# Designing a minibinder against thiamine diphosphokinase

A tyrosine on a β-strand, with isoleucine, leucine and valine nearby, marked the chosen site on thiamine diphosphokinase from Congzhengia. The binder was a helical protein of 70 residues. All structures were predicted, and every binding outcome was computed from them, not measured.

Target sequence: MNALIFAGGDFDGLPEGVCPDDFNLILAADKGYSYAERLRLVPDIFVGDLDSFFDENKIQSREIVRLRPEKDMTDTQEAIQIATRHGADSILVLGALGGRIDHTLANIQLLKFGLDRGVKVALADKDNYITLINTPVRIPRQEGRCLSLIPLTKCEHVFARGVYYPLSDAVMDLGNSLGVSNEFIQEYAEIDPGNGLMLLMVCRKK

Starting binder: GLTEEERKEELRKEFRELSRENPEEYREFKKEEGPSSLAYWFPFFSGHFSEEDLKELLRSFKEFLERRRR

Predicted structure:
Amino acid sequence: MNALIFAGGDFDGLPEGVCPDDFNLILAADKGYSYAERLRLVPDIFVGDLDSFFDENKIQSREIVRLRPEKDMTDTQEAIQIATRHGADSILVLGALGGRIDHTLANIQLLKFGLDRGVKVALADKDNYITLINTPVRIPRQEGRCLSLIPLTKCEHVFARGVYYPLSDAVMDLGNSLGVSNEFIQEYAEIDPGNGLMLLMVCRKK
Amino acid sequence: GLTEEERKEELRKEFRELSRENPEEYREFKKEEGPSSLAYWFPFFSGHFSEEDLKELLRSFKEFLERRRR
Repeated sequence: MNALIFAGGDFDGLPEGVCPDDFNLILAADKGYSYAERLRLVPDIFVGDLDSFFDENKIQSREIVRLRPEKDMTDTQEAIQIATRHGADSILVLGALGGRIDHTLANIQLLKFGLDRGVKVALADKDNYITLINTPVRIPRQEGRCLSLIPLTKCEHVFARGVYYPLSDAVMDLGNSLGVSNEFIQEYAEIDPGNGLMLLMVCRKK
Repeated sequence: GLTEEERKEELRKEFRELSRENPEEYREFKKEEGPSSLAYWFPFFSGHFSEEDLKELLRSFKEFLERRRR
């Protein structure tokens, strides 16, 4: 099952190549409900805390999940957990990039929350797609976009093929920019993160 | 005749309908095919898939469904 989450951060519209009809479940977290409304979508599930002033009479979701004010997880993290409980194995989160950089970095951490639970989570906006990999992937070419690889742990035995700057049994670690702004040169790129955790980022070229 | 974009949209709609009619098989298909497959990327990038990729995705899922129904 594919889930689409509208989070409450910055929202610049539906990213190119994303179709809401490809998703079986739509969730909105907090302010993210207004983003779904702008797109004429009615979320299946709304997620928000009890501390917020919120007019439930204006929410048309089939299910409303009210979070306690003293919760340990953000609304976005709760939305991912709820989607997973509903059987999602692929989750796309919009409205989670931009604005305060600390919020963006925290949202990137949620990719590991999903990965640890066997759920493929990605964050996207108009210009960016970000996911976390710990196994080899083969990603289709994205016209007008570059491919960036950023290690979150030391990654040994890294391979990158089908890209302008290939990697062969490489070591990638924190503290340098190796792997940033690569380019597709074939119909697919093949990326093996080796033994580590690696962000896979597809970003619009300027 | 249909444009390339219109043909691609028809293929996406057909795959979407088929996957919604077969939700458990779709989940298993993504899992068995893994991150080397178009099924893995479909919800994230289907608008960027070529017509040829969409045809292959649809064909392979139909074959998967046939195997599961025996």

In the starting model, the binder's Trp41, Phe44 and Phe45 gathered around the target's Tyr129, while its Arg16 and Lys30 formed salt bridges with the target's Asp22 and Asp89. This binder served as the first lead.

Design 1. E24R and H48F together left predicted binding about the same. Position 24, in the binder's second helix, made no lasting contact with either side chain. At loop position 48, phenylalanine gave up histidine's hydrogen bond to the backbone of the target's Glu16, but still lay against Glu16 and Gln142 and also reached Arg145. Neither substitution was kept.

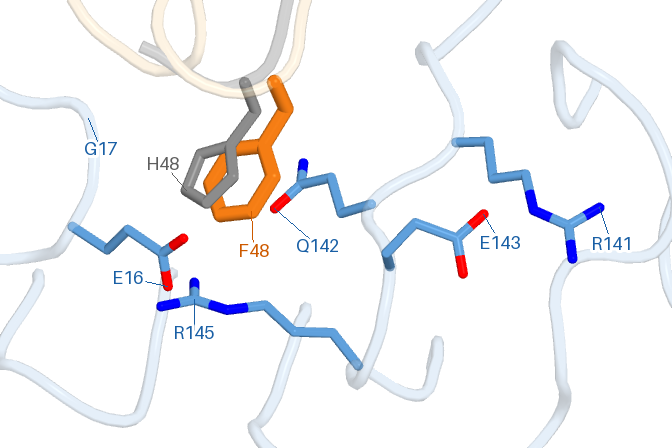
H48F near the target's Glu16, Gln142 and Arg145, with the old side chain gray, the new one orange and target residues blue. In every panel, a dashed line is a polar contact in that particular model; a bond that most other predictions lack is treated as absent in the text.

Design 2. F44L with F45L produced a large predicted loss. Phe44, in the third helix, had rested on the target's Ser90, Ile91, Leu92, Ala122 and Tyr129, and Phe45, in the following loop, on Tyr129, Ile139 and Gln142. The variant could not be placed reliably on the target. Leucine is hydrophobic but lacks a broad, flat ring, so the pair may have covered this patch poorly.

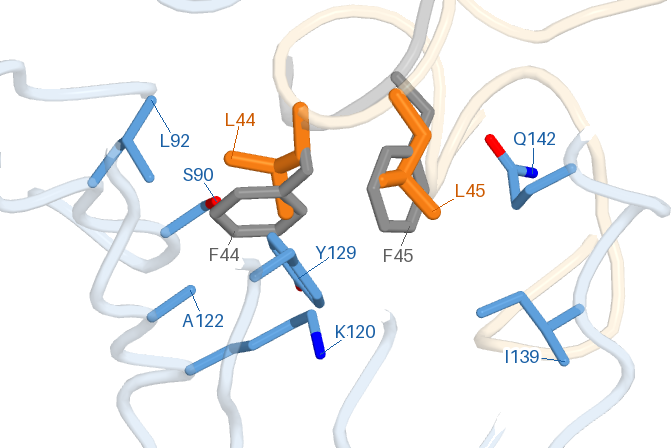
F44L and F45L beside the target's Leu92, Ala122, Tyr129 and Ile139.

Design 3. F45H and H48L made no appreciable difference in silico. His45 stayed on the target's Tyr129, exchanging Ile139 and Gln142 for Pro140. Leu48 could not hydrogen-bond to Glu16 but packed against it, Gly17 and Gln142, while the binder's Ser36 gained a hydrogen bond to the backbone of the target's Pro136. These exchanges may have balanced out, and the lead stood.

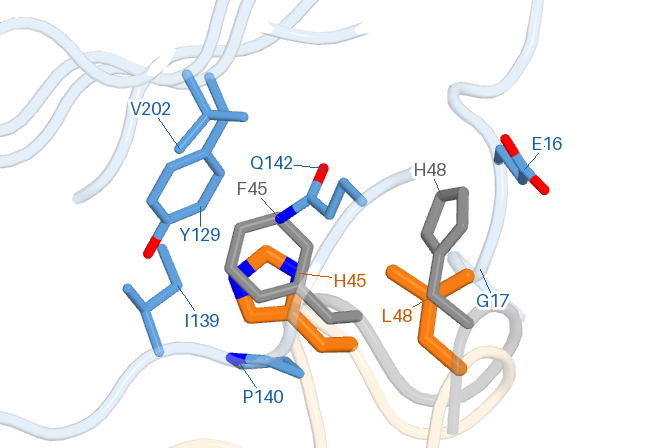
F45H and H48L among the target's Glu16, Gly17, Tyr129, Pro140 and Gln142.

Design 4. H48F alone gave a predicted gain and became the current lead. The ring spread across the target's Glu16, Gly17, Gln142 and Arg145. Even polar side chains offer carbon stems for packing, which here apparently made up for the lost hydrogen bond. E24R may have masked this benefit in design 1, though its contacts did not show how.

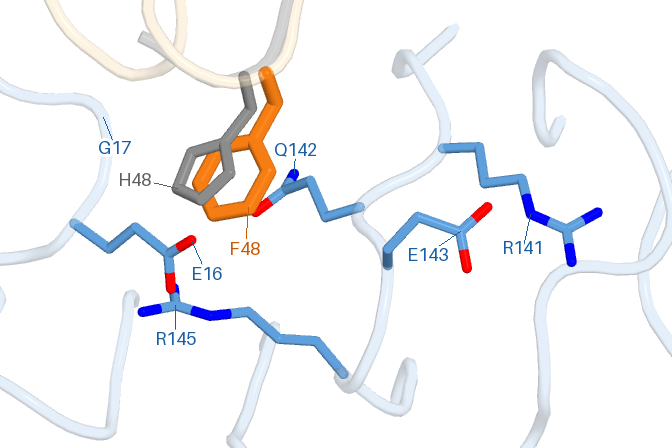
H48F with the target's Glu16, Gly17, Gln142 and Arg145.

Design 5. K30H was predicted to bind more weakly than the current lead and was dropped. From the second helix, lysine had hydrogen-bonded to the target's Asn2 and Ser90 and paired with Asp89. Histidine, shorter and mostly uncharged, maintained none of this, so reach and positive charge probably both mattered. Farther away, the binder's Ser46 and Gly47 lost hydrogen bonds to the target's Asp22 and Gly17, respectively, and its Phe44 left Ser90.

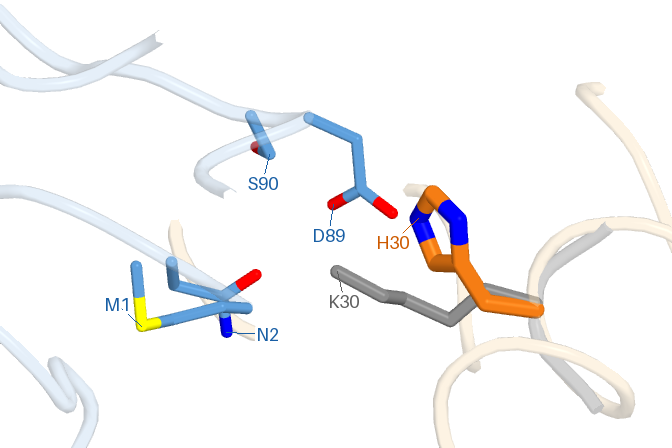
K30H opposite the target's Asn2, Asp89 and Ser90.

Design 6. R27L underperformed in silico and was also set aside. Arg27, in the second helix, had only grazed the target's Asp89, whereas leucine packed against it. Closer contact need not help: the substitution plausibly removed a favorable charge and crowded a carboxylate with a nonpolar group.

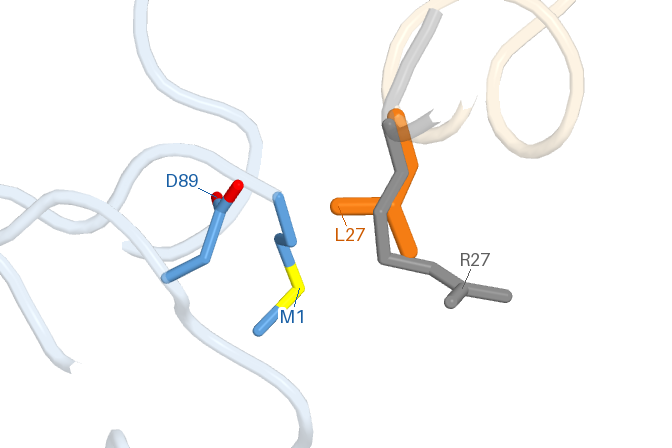
R27L near the target's Met1 and Asp89.

Design 7. With W41F and F45M, the binder was predicted to bind more tightly, and it became the current lead. In the third helix, Phe41 lost tryptophan's hydrogen bond to the backbone of the target's Arg138 and its contact with Pro140. It retained Tyr129, Val137 and Ile139, and added packing on Arg138 and Leu200. Met45 kept Tyr129 and Ile139 but left Gln142, and the binder's Ser46 gained a backbone hydrogen bond with the target's Gly17. A smaller ring and a flexible neighbor may have fitted the hydrophobic patch more closely, but neither could be credited alone.

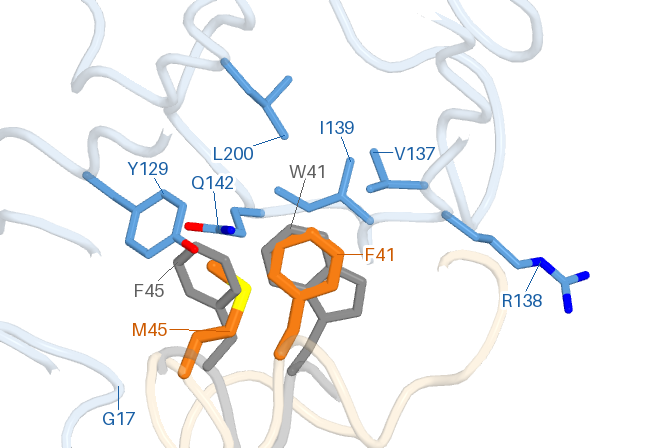
W41F and F45M beside the target's Tyr129, Val137, Ile139 and Leu200.

Design 8. S36G brought a predicted loss and was not adopted. Serine, in the loop before the third helix, had brushed the target's Arg138; glycine merely skimmed the stretch from Thr135 to Arg138. The pose shifted, with the binder's Phe41 trading Leu200 for Lys120 and its Met45 and Phe48 reaching Pro140. Its Tyr40 left Lys120, and Ser46 lost the bond to Gly17. Glycine may have added flexibility without securing a firm contact in this setting.

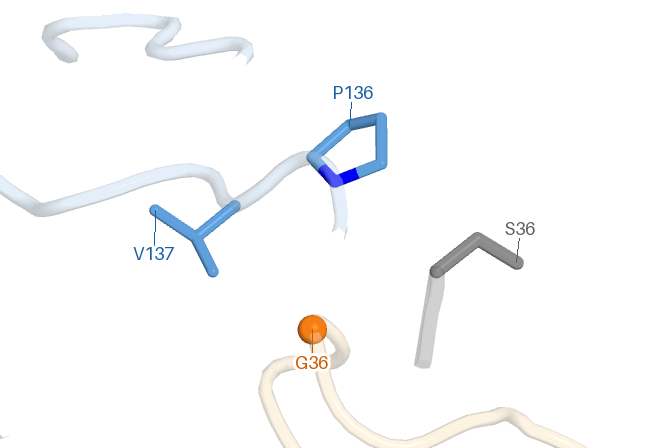
S36G near the target's Pro136 and Val137, with the old binder laid onto the new pose.

Design 9. T3S had essentially no effect on predicted binding. Neither residue engaged the target from this loop near the binder's N-terminus, consistent with a methyl group mattering little there. Thr3 was retained.

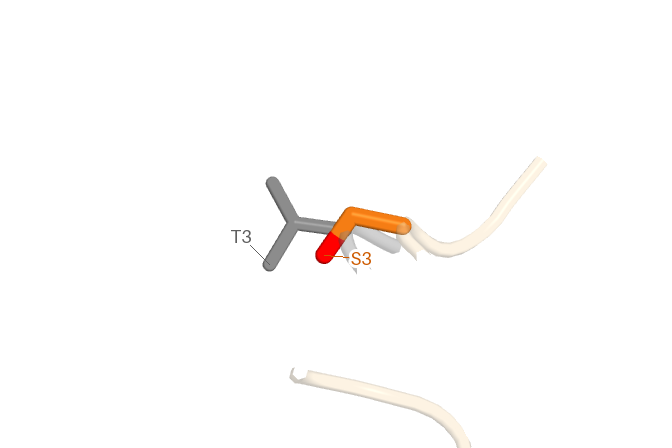
T3S, with no target residue close enough to be drawn.

Design 10. A large predicted loss followed F41I and P43E, and the pair was discarded. In the third helix, Phe41 had covered the patch around the target's Tyr129 and Ile139, and Pro43 had sat against Asn2 and Phe23. The variant yielded no trustworthy binding arrangement. Branched isoleucine may have fitted badly, or glutamate may have brought an unwelcome charge near Phe23 and the neighboring aspartates.

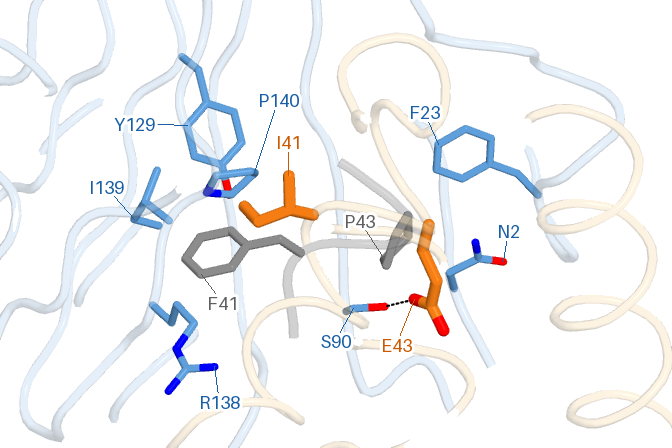
F41I and P43E with the target's Asn2, Phe23, Tyr129 and Ile139.

Design 11. M45H with F48L underperformed the current lead in silico and was not kept. His45 touched the target's Tyr129 but not Ile139, Leu48 preserved phenylalanine's partners, and the binder's Phe41 lost Leu200. Thinner hydrophobic packing was a likely cause. The same loop residues had been neutral in design 3, but against a different lead.

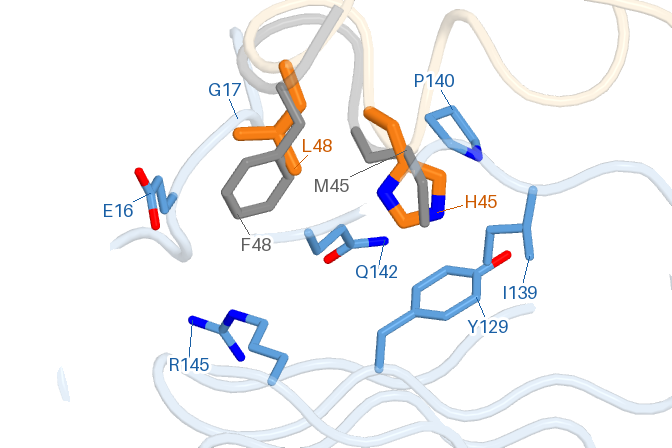
M45H and F48L near the target's Glu16, Tyr129, Ile139 and Gln142.

Design 12. S36G combined with Y40S outperformed the current lead in silico and replaced it. Gly36 now formed a backbone-to-backbone hydrogen bond with the target's Arg138. In the third helix, Ser40 only lightly touched Lys120, where tyrosine had packed, and the binder's Pro35 and Phe41 engaged that lysine instead. Met45 reached Pro140, although Phe41 lost Leu200 and Ser46 lost its bonds to Gly17 and Asp22. Only Y40S distinguished this design from design 8, suggesting that removing the bulky ring let the glycine loop settle against the target.

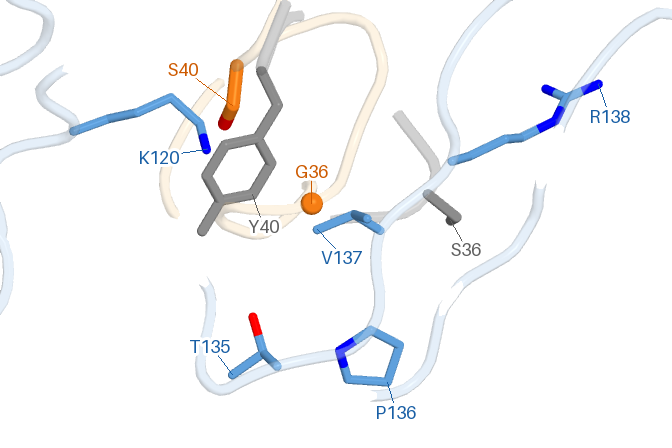
Y40S and S36G beside the target's Lys120, Val137 and Arg138.

Design 13. F48H and D53E left the prediction roughly level, so neither was carried forward. His48 restored the hydrogen bond to the target's Glu16 backbone but gave up Gly17 and Pro140. In the fourth helix, Asp53 had packed on and hydrogen-bonded to the target's Tyr188, whereas the longer glutamate made only glancing contacts. The contacts did not explain why reversing H48F carried no net cost here.

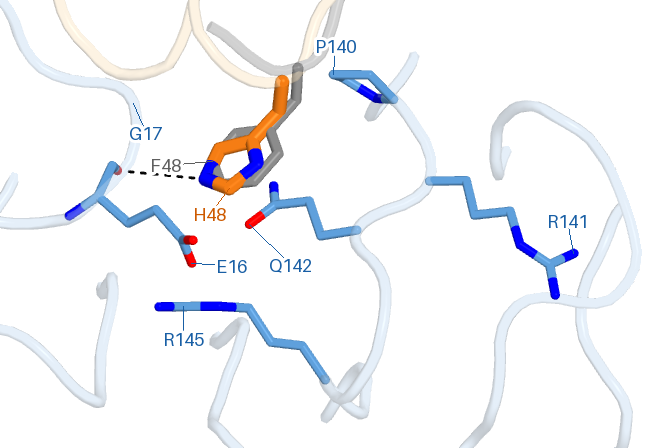
F48H with the target's Glu16, Gly17, Pro140 and Gln142.

Design 14. S50A was likewise neutral in silico and was not retained. Serine, in the loop before the fourth helix, had scarcely met the target's Tyr188, while alanine hydrogen-bonded to it through the binder's backbone. The serine hydroxyl appeared dispensable.

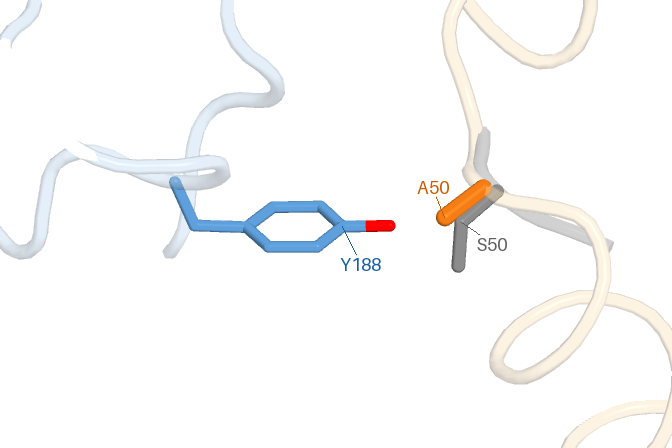
S50A next to the target's Tyr188.

Design 15. S50A with D53L gave a predicted gain and became the current lead. Ala50 packed on the target's Glu187. Leu53 gave up aspartate's hydrogen bond to Tyr188 but lay against Pro140, Glu187 and Tyr188. Elsewhere, the binder's Leu38 and Phe41 gained Arg138 and its Arg16 gained Cys19, while Phe48 left Pro140 and Arg20 lost a bond to Phe23. Comparison with design 14 pointed to D53L, which probably helped by covering the proline and tyrosine rings and removing a negative charge near Glu187.

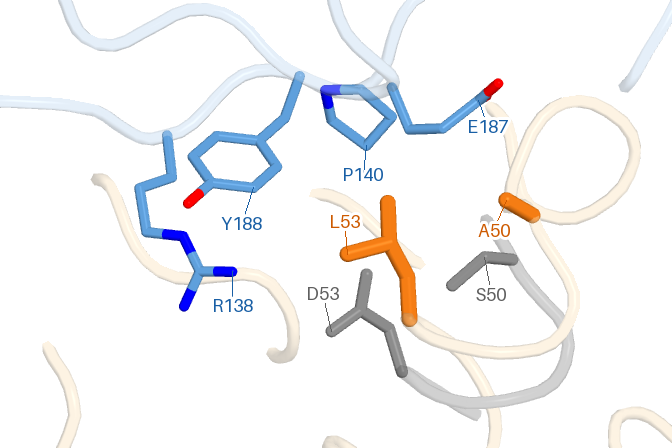
D53L and S50A beside the target's Pro140, Glu187 and Tyr188.

Design 15 was the best overall, carrying S36G, Y40S, W41F, F45M, H48F, S50A and D53L. It showed a large predicted gain over the start, with a confidently modelled interface.

Final binder: GLTEEERKEELRKEFRELSRENPEEYREFKKEEGPGSLASFFPFMSGFFAEELLKELLRSFKEFLERRRR

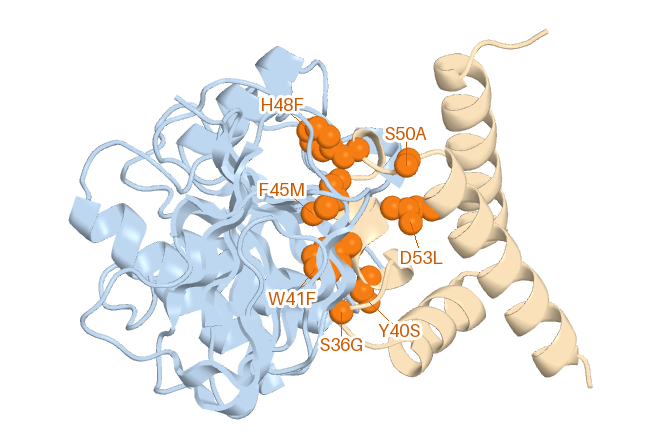
The final complex, with the target pale blue, the binder pale orange and side chains that differ from the start as orange spheres.

The predictions favored a hydrophobic center around the target's Tyr129, supplied by the binder's Phe41, Phe44 and Met45, with Pro43 against the target's Phe23. At the edges, they favored phenylalanine at binder position 48, though its advantage depended on context, and leucine at 53, tested alongside Ala50. Glycine at 36 helped only together with a small serine at 40. The target's acidic rim appeared to want long, positive side chains, with the binder's Lys30 and Arg27 near Asp89 and its untested Arg16 at Asp22. The models argued against giving up the charge at 27 or 30, and most strongly against the paired replacements F44L with F45L and F41I with P43E, both of which put aliphatic side chains in place of central aromatic rings.